Q: The target is a PemK-like protein from Oxalobacteraceae: MKMTNPALAMGDILRAWTPFDGHPNVAGPKFRPVIFLGETVINGVTHWVVAYGTTRMQAGKESKSGTDFIIRCTNDSSMVMNSDTRFDFSKLFAIPATTEFFSANKRSTLARIAKIPQQDLPQAAACMAAAKVGQALGRLGVRL

The starting design is a 73-residue minibinder: SEERERRRAHIERIKHAIKQDREKVRRLIRRLRELKAAGASPEEIRKARDKLENAIDDLKESIRSLRAFMAAA

The predicted pose of the binder on its target:
């Protein structure tokens, strides 16, 4: 079923059953935070372009490249995250905007939307700029 | 019904991920113990500990995914 959320804004946080590696049209078993970056149409199907969240904090390999954006869960009074989460803006994914991927029970057509905490917005913008997200979105056919 | 079957299949996929993640945690605990007993270098022990921490985070994520599916209205 198609998602029916009203207009999403860049930086909105959703959760998704992220696809298996190498199987972009198969929803995986892990419902992860993702940051919405834009919408595109591929073969007549609406896709949401997102950066995945991960709870893997690599202590010896912190984000010195400036493209990793970290939200501390203690800052998240309005978010769906239960742990500190890292988003890599250098790797973007286009996922079909369907209940199979963006609904916790795979039936609701309205995904829960959270916002990046206000205190984290400057870092998010800096990480997106460092990763050249605008250029990557252009290559994916996103219009914003 | 077809809906009940899809729901059951999805739960099984999540349970399988939990089982796989739990097995990986157990394996990495054993490996860390073996490296310590063998007198492995601090660098080898640190790498093994980092892998174990990542596996624990993966397990927590899979458990949270099951909770999210079960809690949805």
């Amino acid at each position: 079923m198609k998602m029916t959320n009203p207009a999403l804004a860049m930086g909105d946080i959703l959760r998704a059953w992220t696809p298996f590696d190498g199987h972009p049209n198969v929803a995986g078993p892990k419902f992860r935070p993702v940051i919405f970056l834009g919408e595109t149409v591929i073969n007549g199907v609406t896709h949401w372009v997102v950066a995945y969240g991960t709870t893997r904090m690599q202590a010896g390999k912190e984000s010195k490249s400036g493209t990793d954006f970290i939200i501390r869960c203690t800052n998240d009074s309005s978010m769906v995250m239960n742990s500190d989460t890292r988003f890599d803006f250098s790797k973007l994914f286009a996922i079909p905007a369907t209940t199979e991927f963006f609904s916790a029970n795979k039936r609701s057509t309205l995904a829960r939307i959270a916002k990046i905490p206000q205190q984290d917005l400057p870092q998010a913008a800096a990480c997106m700029a460092a990763a050249k997200v605008g250029q990557a979105l252009g290559r994916l056919g996103v219009r914003l | 019904s077809e809906e009940r079957e899809r729901r059951r299949a999805h739960i099984e996929r999540i349970k399988h991920a939990i089982k796989q993640d739990r097995e990986k945690v157990r394996r990495l605990i054993r490996r860390l113990r073996e490296l310590k007993a063998a007198g492995a270098s601090p660098e080898e022990i640190r790498k093994a500990r980092d892998k174990l921490e990542n596996a624990i985070d993966d397990l927590k994520e899979s458990i949270r995914s099951l909770r999210a599916f079960m809690a949805a209205a």

How does it sit?

A: All structures and binding effects here are computed predictions, not measurements. Two binder helices meet the target. On the first, His10 and Ile14 rest against target Trp17, and Asp21 pairs with target Lys30. On the second, Ser65 and Phe69 also touch Trp17, while Asp58 and Glu61 form salt bridges to basic target residues.

Q: Binder Ala17, on the first helix, touches target Pro29. How does Ala17→Gln affect the favourability of binding?

A: It is predicted to go up, and this mutant becomes the incumbent, the best design so far. Gln17 keeps target Pro29 and reaches Lys30, so its extra length probably helps. Binder His10 also gains a hydrogen bond to the backbone of target Gly28.

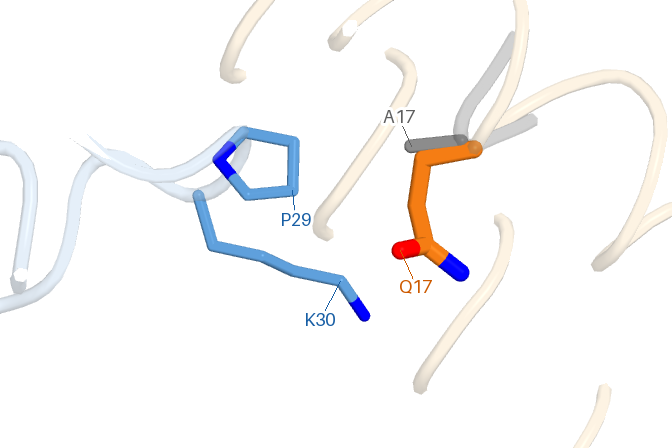
Ala17→Gln beside target Pro29 and Lys30, with the old side chain gray, the new one orange and target residues blue. These views use one predicted model apiece and draw its polar contacts as dashes; only those that persist from model to model count as bonds in the text.

Q: Binder Asn54 now has no stable contact, and Ala73 only grazes target Asn105. Does Asn54→Asp with Ala73→Leu improve, impair or maintain binding?

A: It likely impairs it, according to the prediction, so the incumbent stays. Asp54 hydrogen-bonds to the target backbone at Gln58 and Ala59, but Leu73 finds no lasting partner and binder His10 loses its bond to target Gly28. Neither replacement can be blamed individually.

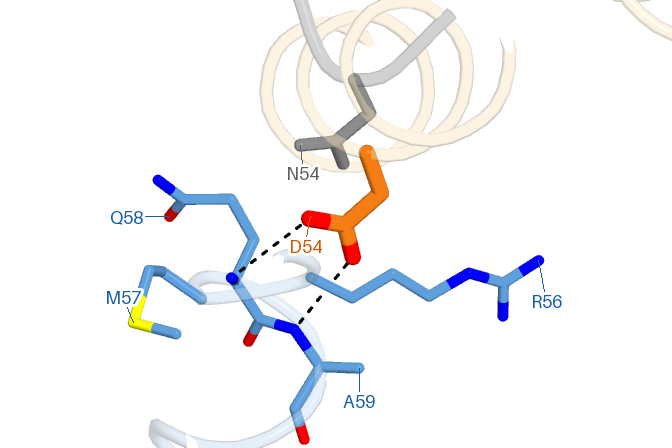
Asn54→Asp beside target Arg56, Met57, Gln58 and Ala59.

Q: Binder Arg7 lies near the similarly charged target Arg107, and Gln17 touches target Pro29 and Lys30. Any penalty from Arg7→Ser with Gln17→Lys?

A: Yes, a predicted penalty, and both are dropped. Ser7 just brushes target Lys106. Lys17 keeps target Pro29 but brings a positive charge near Lys30. Repulsion is plausible, though the two replacements are not separated.

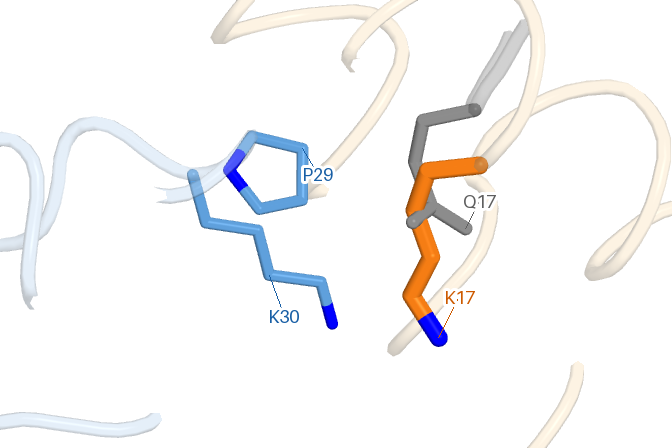
Gln17→Lys beside target Pro29 and Lys30.

Q: Glu23, on the binder's first helix, has no regular partner on the target. Is binding better after Glu23→Arg, or not?

A: Not better; it is predicted to be worse, so Glu23 stays. Arg23 finds no partner either, while binder His10 and Arg13 lose hydrogen bonds to the target backbone at Gly28 and Ala27. The effect may be indirect; local contacts do not explain it.

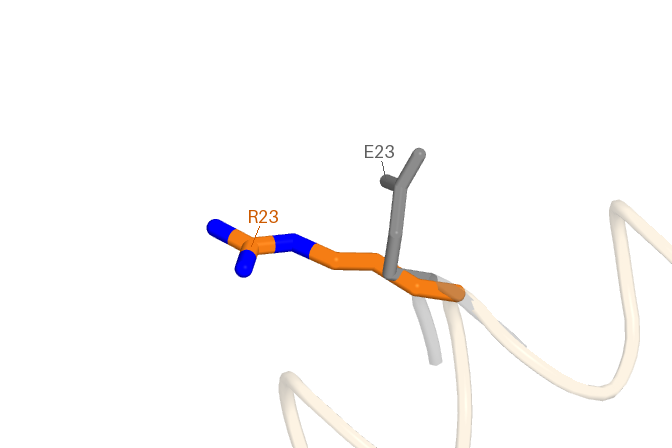
Glu23→Arg, with no target residue near enough to be drawn.

Q: Binder Ser62, on the second helix, skims target Lys30. Does Ser62→Ala strengthen binding?

A: No, predicted binding gets much weaker, and serine is kept. Ala62 still skims Lys30, but the same two bonds to target Ala27 and Gly28 disappear. Why removing this hydroxyl costs so much is unclear from its contacts.

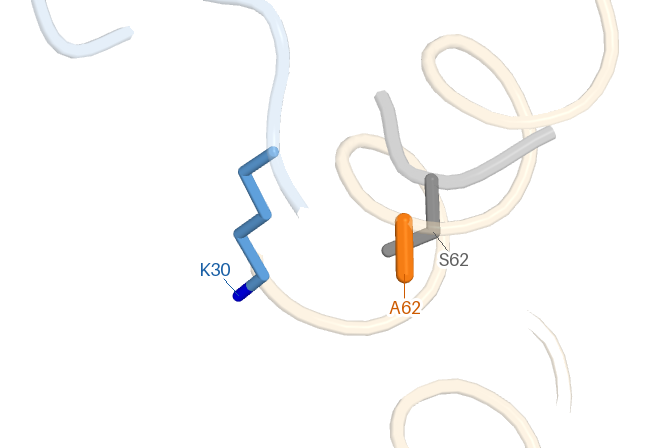
Ser62→Ala beside target Lys30.

Q: Binder His10 lies against target Trp17 and hydrogen-bonds to Lys106 and the Gly28 backbone. What does His10→Tyr do to the favourability of binding?

A: It goes down sharply in the prediction, so histidine stays. The mutant has no reliable placement on the target. Tyrosine is larger and lacks histidine's ring nitrogens, so it probably cannot make the same bonds in that space.

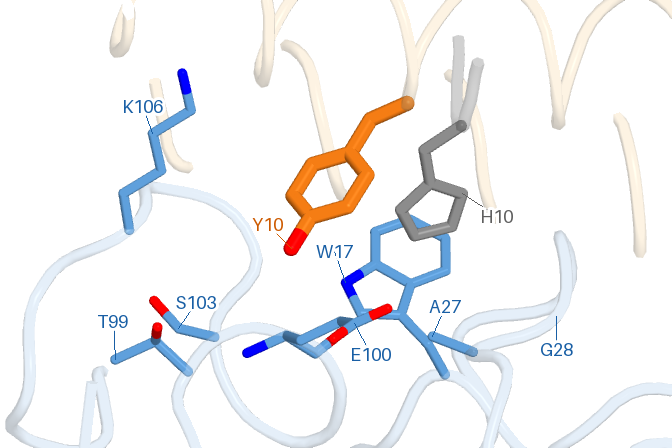
His10→Tyr among target residues including Trp17, Gly28 and Lys106.

Q: Binder Arg64, on the second helix, touches target Asn82. Would Arg64→Tyr improve, impair or maintain binding?

A: Predicted binding improves, and this mutant is the new incumbent. Tyr64 lies against both Asn82 and Arg15 of the target. Binder Glu61 trades its salt bridges with target Lys30 and Arg32 for one with Arg15. A neutral ring probably suits that arginine better than another positive charge does.

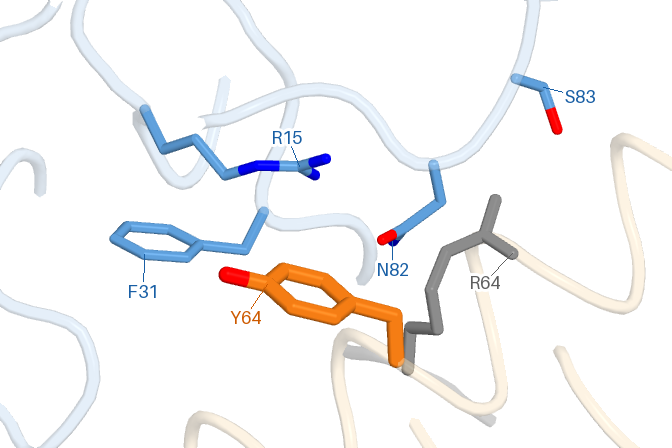
Arg64→Tyr beside target Arg15, Phe31, Asn82 and Ser83.

Q: Binder Asn54 now touches target Arg56 and bonds to the Met57 backbone, while binder Asp57 meets target Thr55. Any penalty from Asn54→Asp with Asp57→Phe?

A: None; it is a predicted bonus, and both join the incumbent. Asp54 hydrogen-bonds to the backbone of target Met57, Gln58 and Ala59, as suits a carboxylate facing a loop's amides. Phe57 rests on target Ser83, and binder Asp50 and Glu53 reach target Gln58. Credit belongs to the pair, especially since Asp54 also appears in a losing mutant.

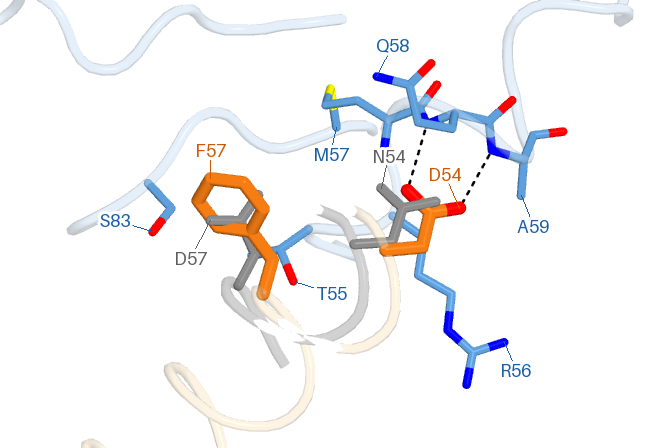
Asn54→Asp and Asp57→Phe beside target Thr55 through Ala59 and Ser83.

Q: Binder Tyr64 sits against target Arg15 and Asn82. Is binding better after Tyr64→Phe?

A: Not better; it is computed to be about the same, and tyrosine stays. Phe64 keeps both contacts, suggesting that the ring matters more than its hydroxyl.

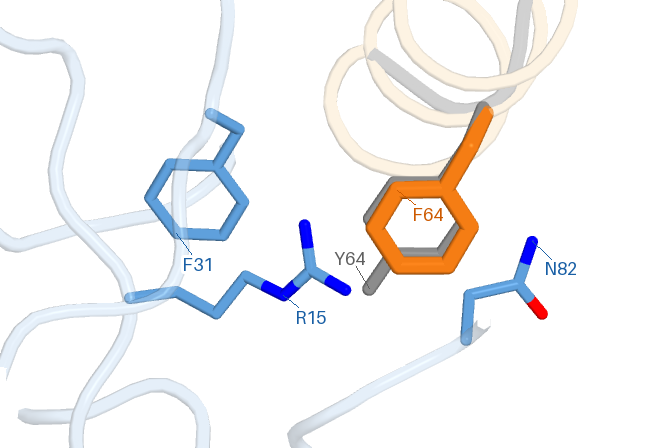
Tyr64→Phe beside target Arg15, Phe31 and Asn82.

Q: Binder Glu61 pairs with target Arg15 and touches Thr55. Does Glu61→Trp strengthen binding?

A: No, modelled binding gets far weaker, and the incumbent stands. The binder sits differently, with Trp61 against a largely hydrophobic target patch including Met10, Ile116, Leu121 and Met128. A bulky, uncharged ring probably fits poorly at the original polar site.

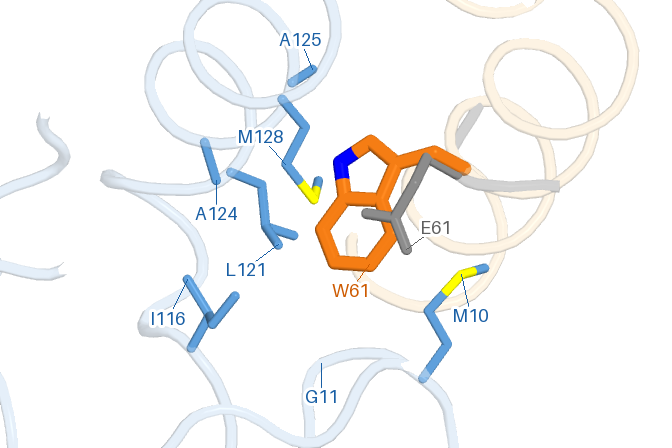
Glu61→Trp near target Met10, Ile116, Leu121 and Met128, with the old binder laid onto the new pose.

Q: Binder Arg7 now bonds to the backbone of target Asn105, still close to Arg107. How does Arg7→Trp affect the favourability of binding?

A: It is essentially unaffected in the prediction, so arginine stays. Trp7 makes no persistent target contact. Losing a hydrogen bond may offset relief from repulsion, or the position may simply contribute little.

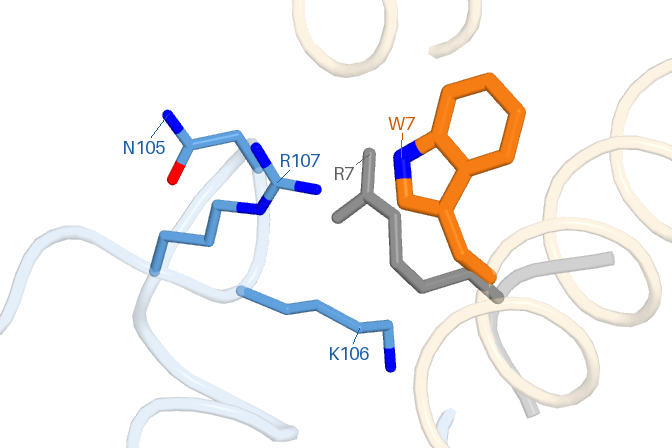
Arg7→Trp beside target Asn105, Lys106 and Arg107.

Q: Given binder Tyr64's contacts with target Arg15 and Asn82, what is the estimate for Tyr64→Val: improved, impaired or maintained binding?

A: It is predicted to be greatly impaired, so the incumbent holds. Val64 touches target Asn82 but not Arg15. This short, branched side chain seems to lack the reach and flat face shared by tyrosine and phenylalanine.

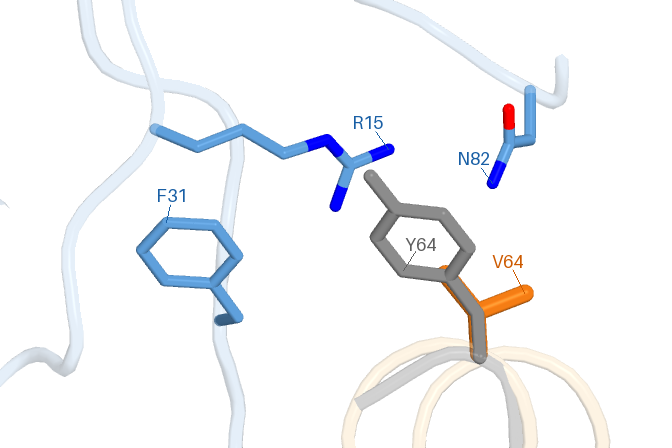
Tyr64→Val beside target Arg15, Phe31 and Asn82.

Q: Binder Glu61 and Tyr64 both engage target Arg15, and touch target Thr55 and Asn82 respectively. Any penalty from Glu61→Asp with Tyr64→Phe?

A: Yes, a penalty is predicted, and neither is kept. Phe64 preserves the ring's contacts, while Asp61 hydrogen-bonds to target Thr55 but loses the Arg15 salt bridge. Since Tyr64→Phe alone changes little, the shorter acid is the probable cause.

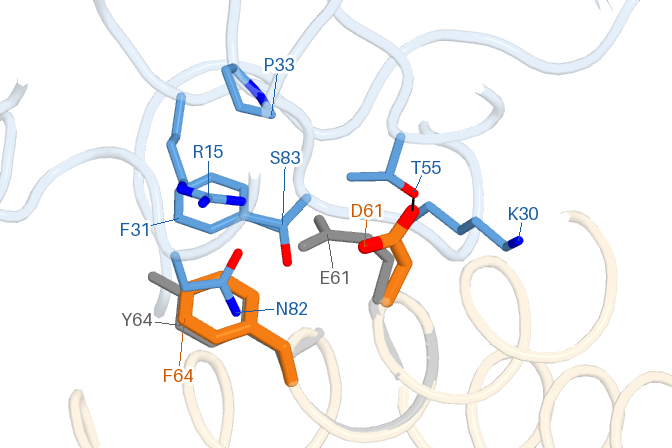
Glu61→Asp and Tyr64→Phe among target residues including Arg15, Thr55 and Asn82.

Q: Binder Ala68, late in the second helix, lightly contacts target Phe31 and Ala104. Is binding better after Ala68→Glu, or not?

A: Not better; predicted binding is roughly unchanged, and alanine remains. Glu68 settles against target Phe31, but binder Arg7 and His10 lose hydrogen bonds to target Asn105 and Lys106. The gains and losses may cancel.

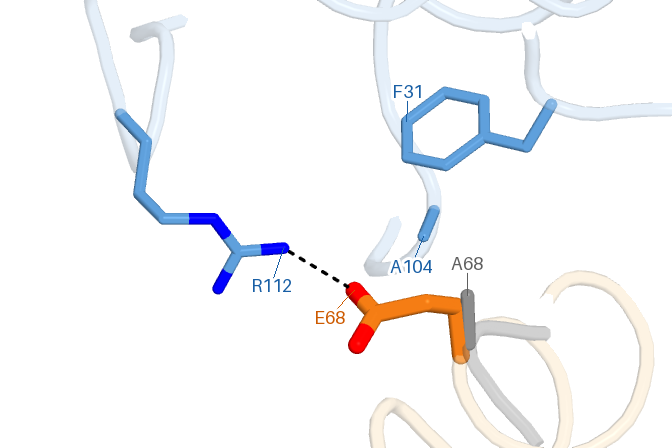
Ala68→Glu beside target Phe31, Ala104 and Arg112.

Q: Binder His10 touches target Trp17 and Lys106, bonding to the latter and to Gly28. Does His10→Ile strengthen binding?

A: No, binding is expected to be far weaker, and the mutant is set aside. It cannot be placed with confidence. Isoleucine's side chain forms no hydrogen bonds; taken with the tyrosine result, this suggests a need for histidine's particular shape and polarity.

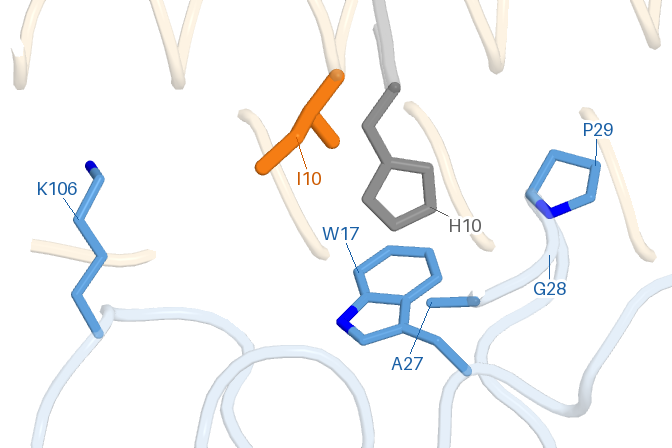
His10→Ile among target residues including Trp17, Gly28 and Lys106.

Q: Binder Arg13 touches target Phe20 and bonds to the Ala27 backbone, while binder Asp58 pairs with target Arg56. How does favourability respond to Arg13→Tyr with Asp58→Thr?

A: It is predicted to fall steeply, leaving the incumbent in place. No dependable arrangement of the complex emerges. Threonine cannot form the salt bridge, and tyrosine may miss the backbone bond, but either or both could be responsible.

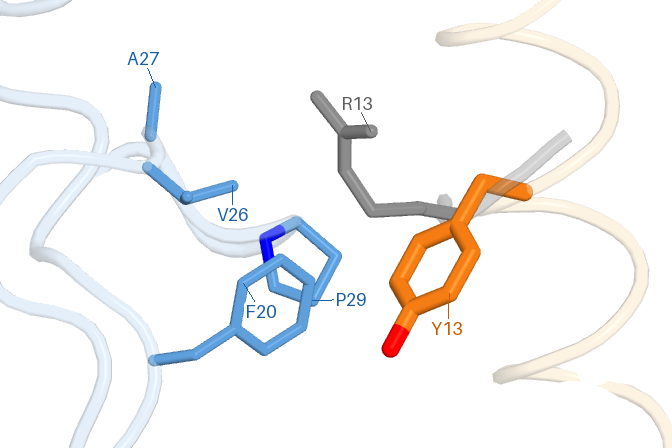
Arg13→Tyr beside target Phe20, Val26, Ala27 and Pro29.

Q: Binder Ile14 nestles against target Trp17 and Pro29. Should Ile14→His improve, impair or maintain binding?

A: It is expected to impair it severely, so isoleucine stays. The mutant's position on the target is too uncertain to give contacts. A polar ring is probably a poor substitute for a hydrocarbon side chain against these two hydrophobic residues.

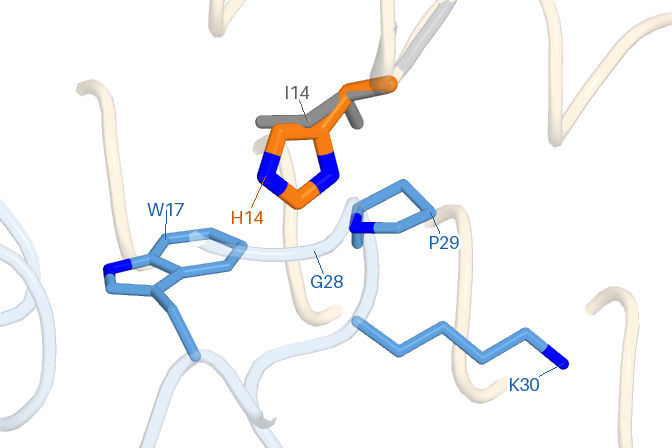
Ile14→His near target Trp17 and Pro29, with the mutant laid onto the earlier design's pose.

Q: With binder Tyr64 still against target Arg15 and Asn82, is there any penalty from restoring the original residue, Tyr64→Arg?

A: Yes, a large predicted penalty, and tyrosine is retained. The mutant has no trustworthy pose, perhaps because arginine repels target Arg15. The starting design does dock with Arg64, so the severity seems to depend on the other replacements.

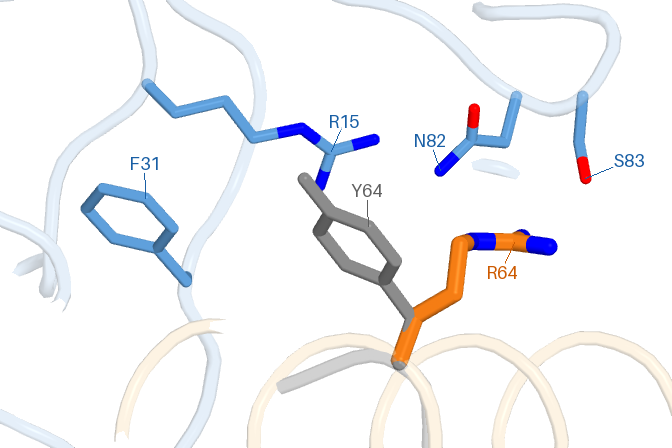
Tyr64→Arg near target Arg15 and Asn82, with the mutant laid onto the earlier design's pose.

Q: Which design is best overall?

A: The incumbent carrying Ala17→Gln, Asn54→Asp, Asp57→Phe and Arg64→Tyr, which is predicted to bind far better than the start. Its sequence is: SEERERRRAHIERIKHQIKQDREKVRRLIRRLRELKAAGASPEEIRKARDKLEDAIFDLKESIYSLRAFMAAA

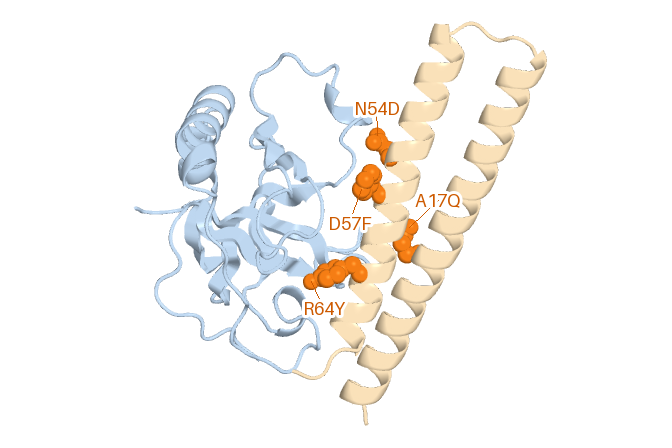
The final complex, with the target pale blue, the binder pale orange and side chains that differ from the start as orange spheres.

Q: What does this target want from a binder?

A: On the binder's first helix, the predictions favour histidine at 10 and hydrophobic isoleucine at 14 against target Trp17, with glutamine at 17 reaching target Pro29 and Lys30. Hydrogen bonds from binder His10 and Arg13 to the target's Ala27–Gly28 backbone look worth preserving, since several poorer mutants lose one or both.

On the second helix, they favour tyrosine or phenylalanine at 64 and the full length of glutamate at 61, both meeting target Arg15. Binder Asp54 and Phe57 are favoured as a pair, with the acid holding the target's Met57–Ala59 backbone and binder Asp58 pairing with target Arg56 nearby.

Binder positions 7 and 68 show some tolerance. The predictions argue against tyrosine or isoleucine at 10, histidine at 14, a bulky or shortened residue at 61, and a small or positive one at 64. Lysine at 17, tyrosine at 13 and threonine at 58 are suspect, though each appears only in a double mutant. The predictions also favour keeping binder Glu23 and Ser62: a residue with little target contact is not necessarily free to change.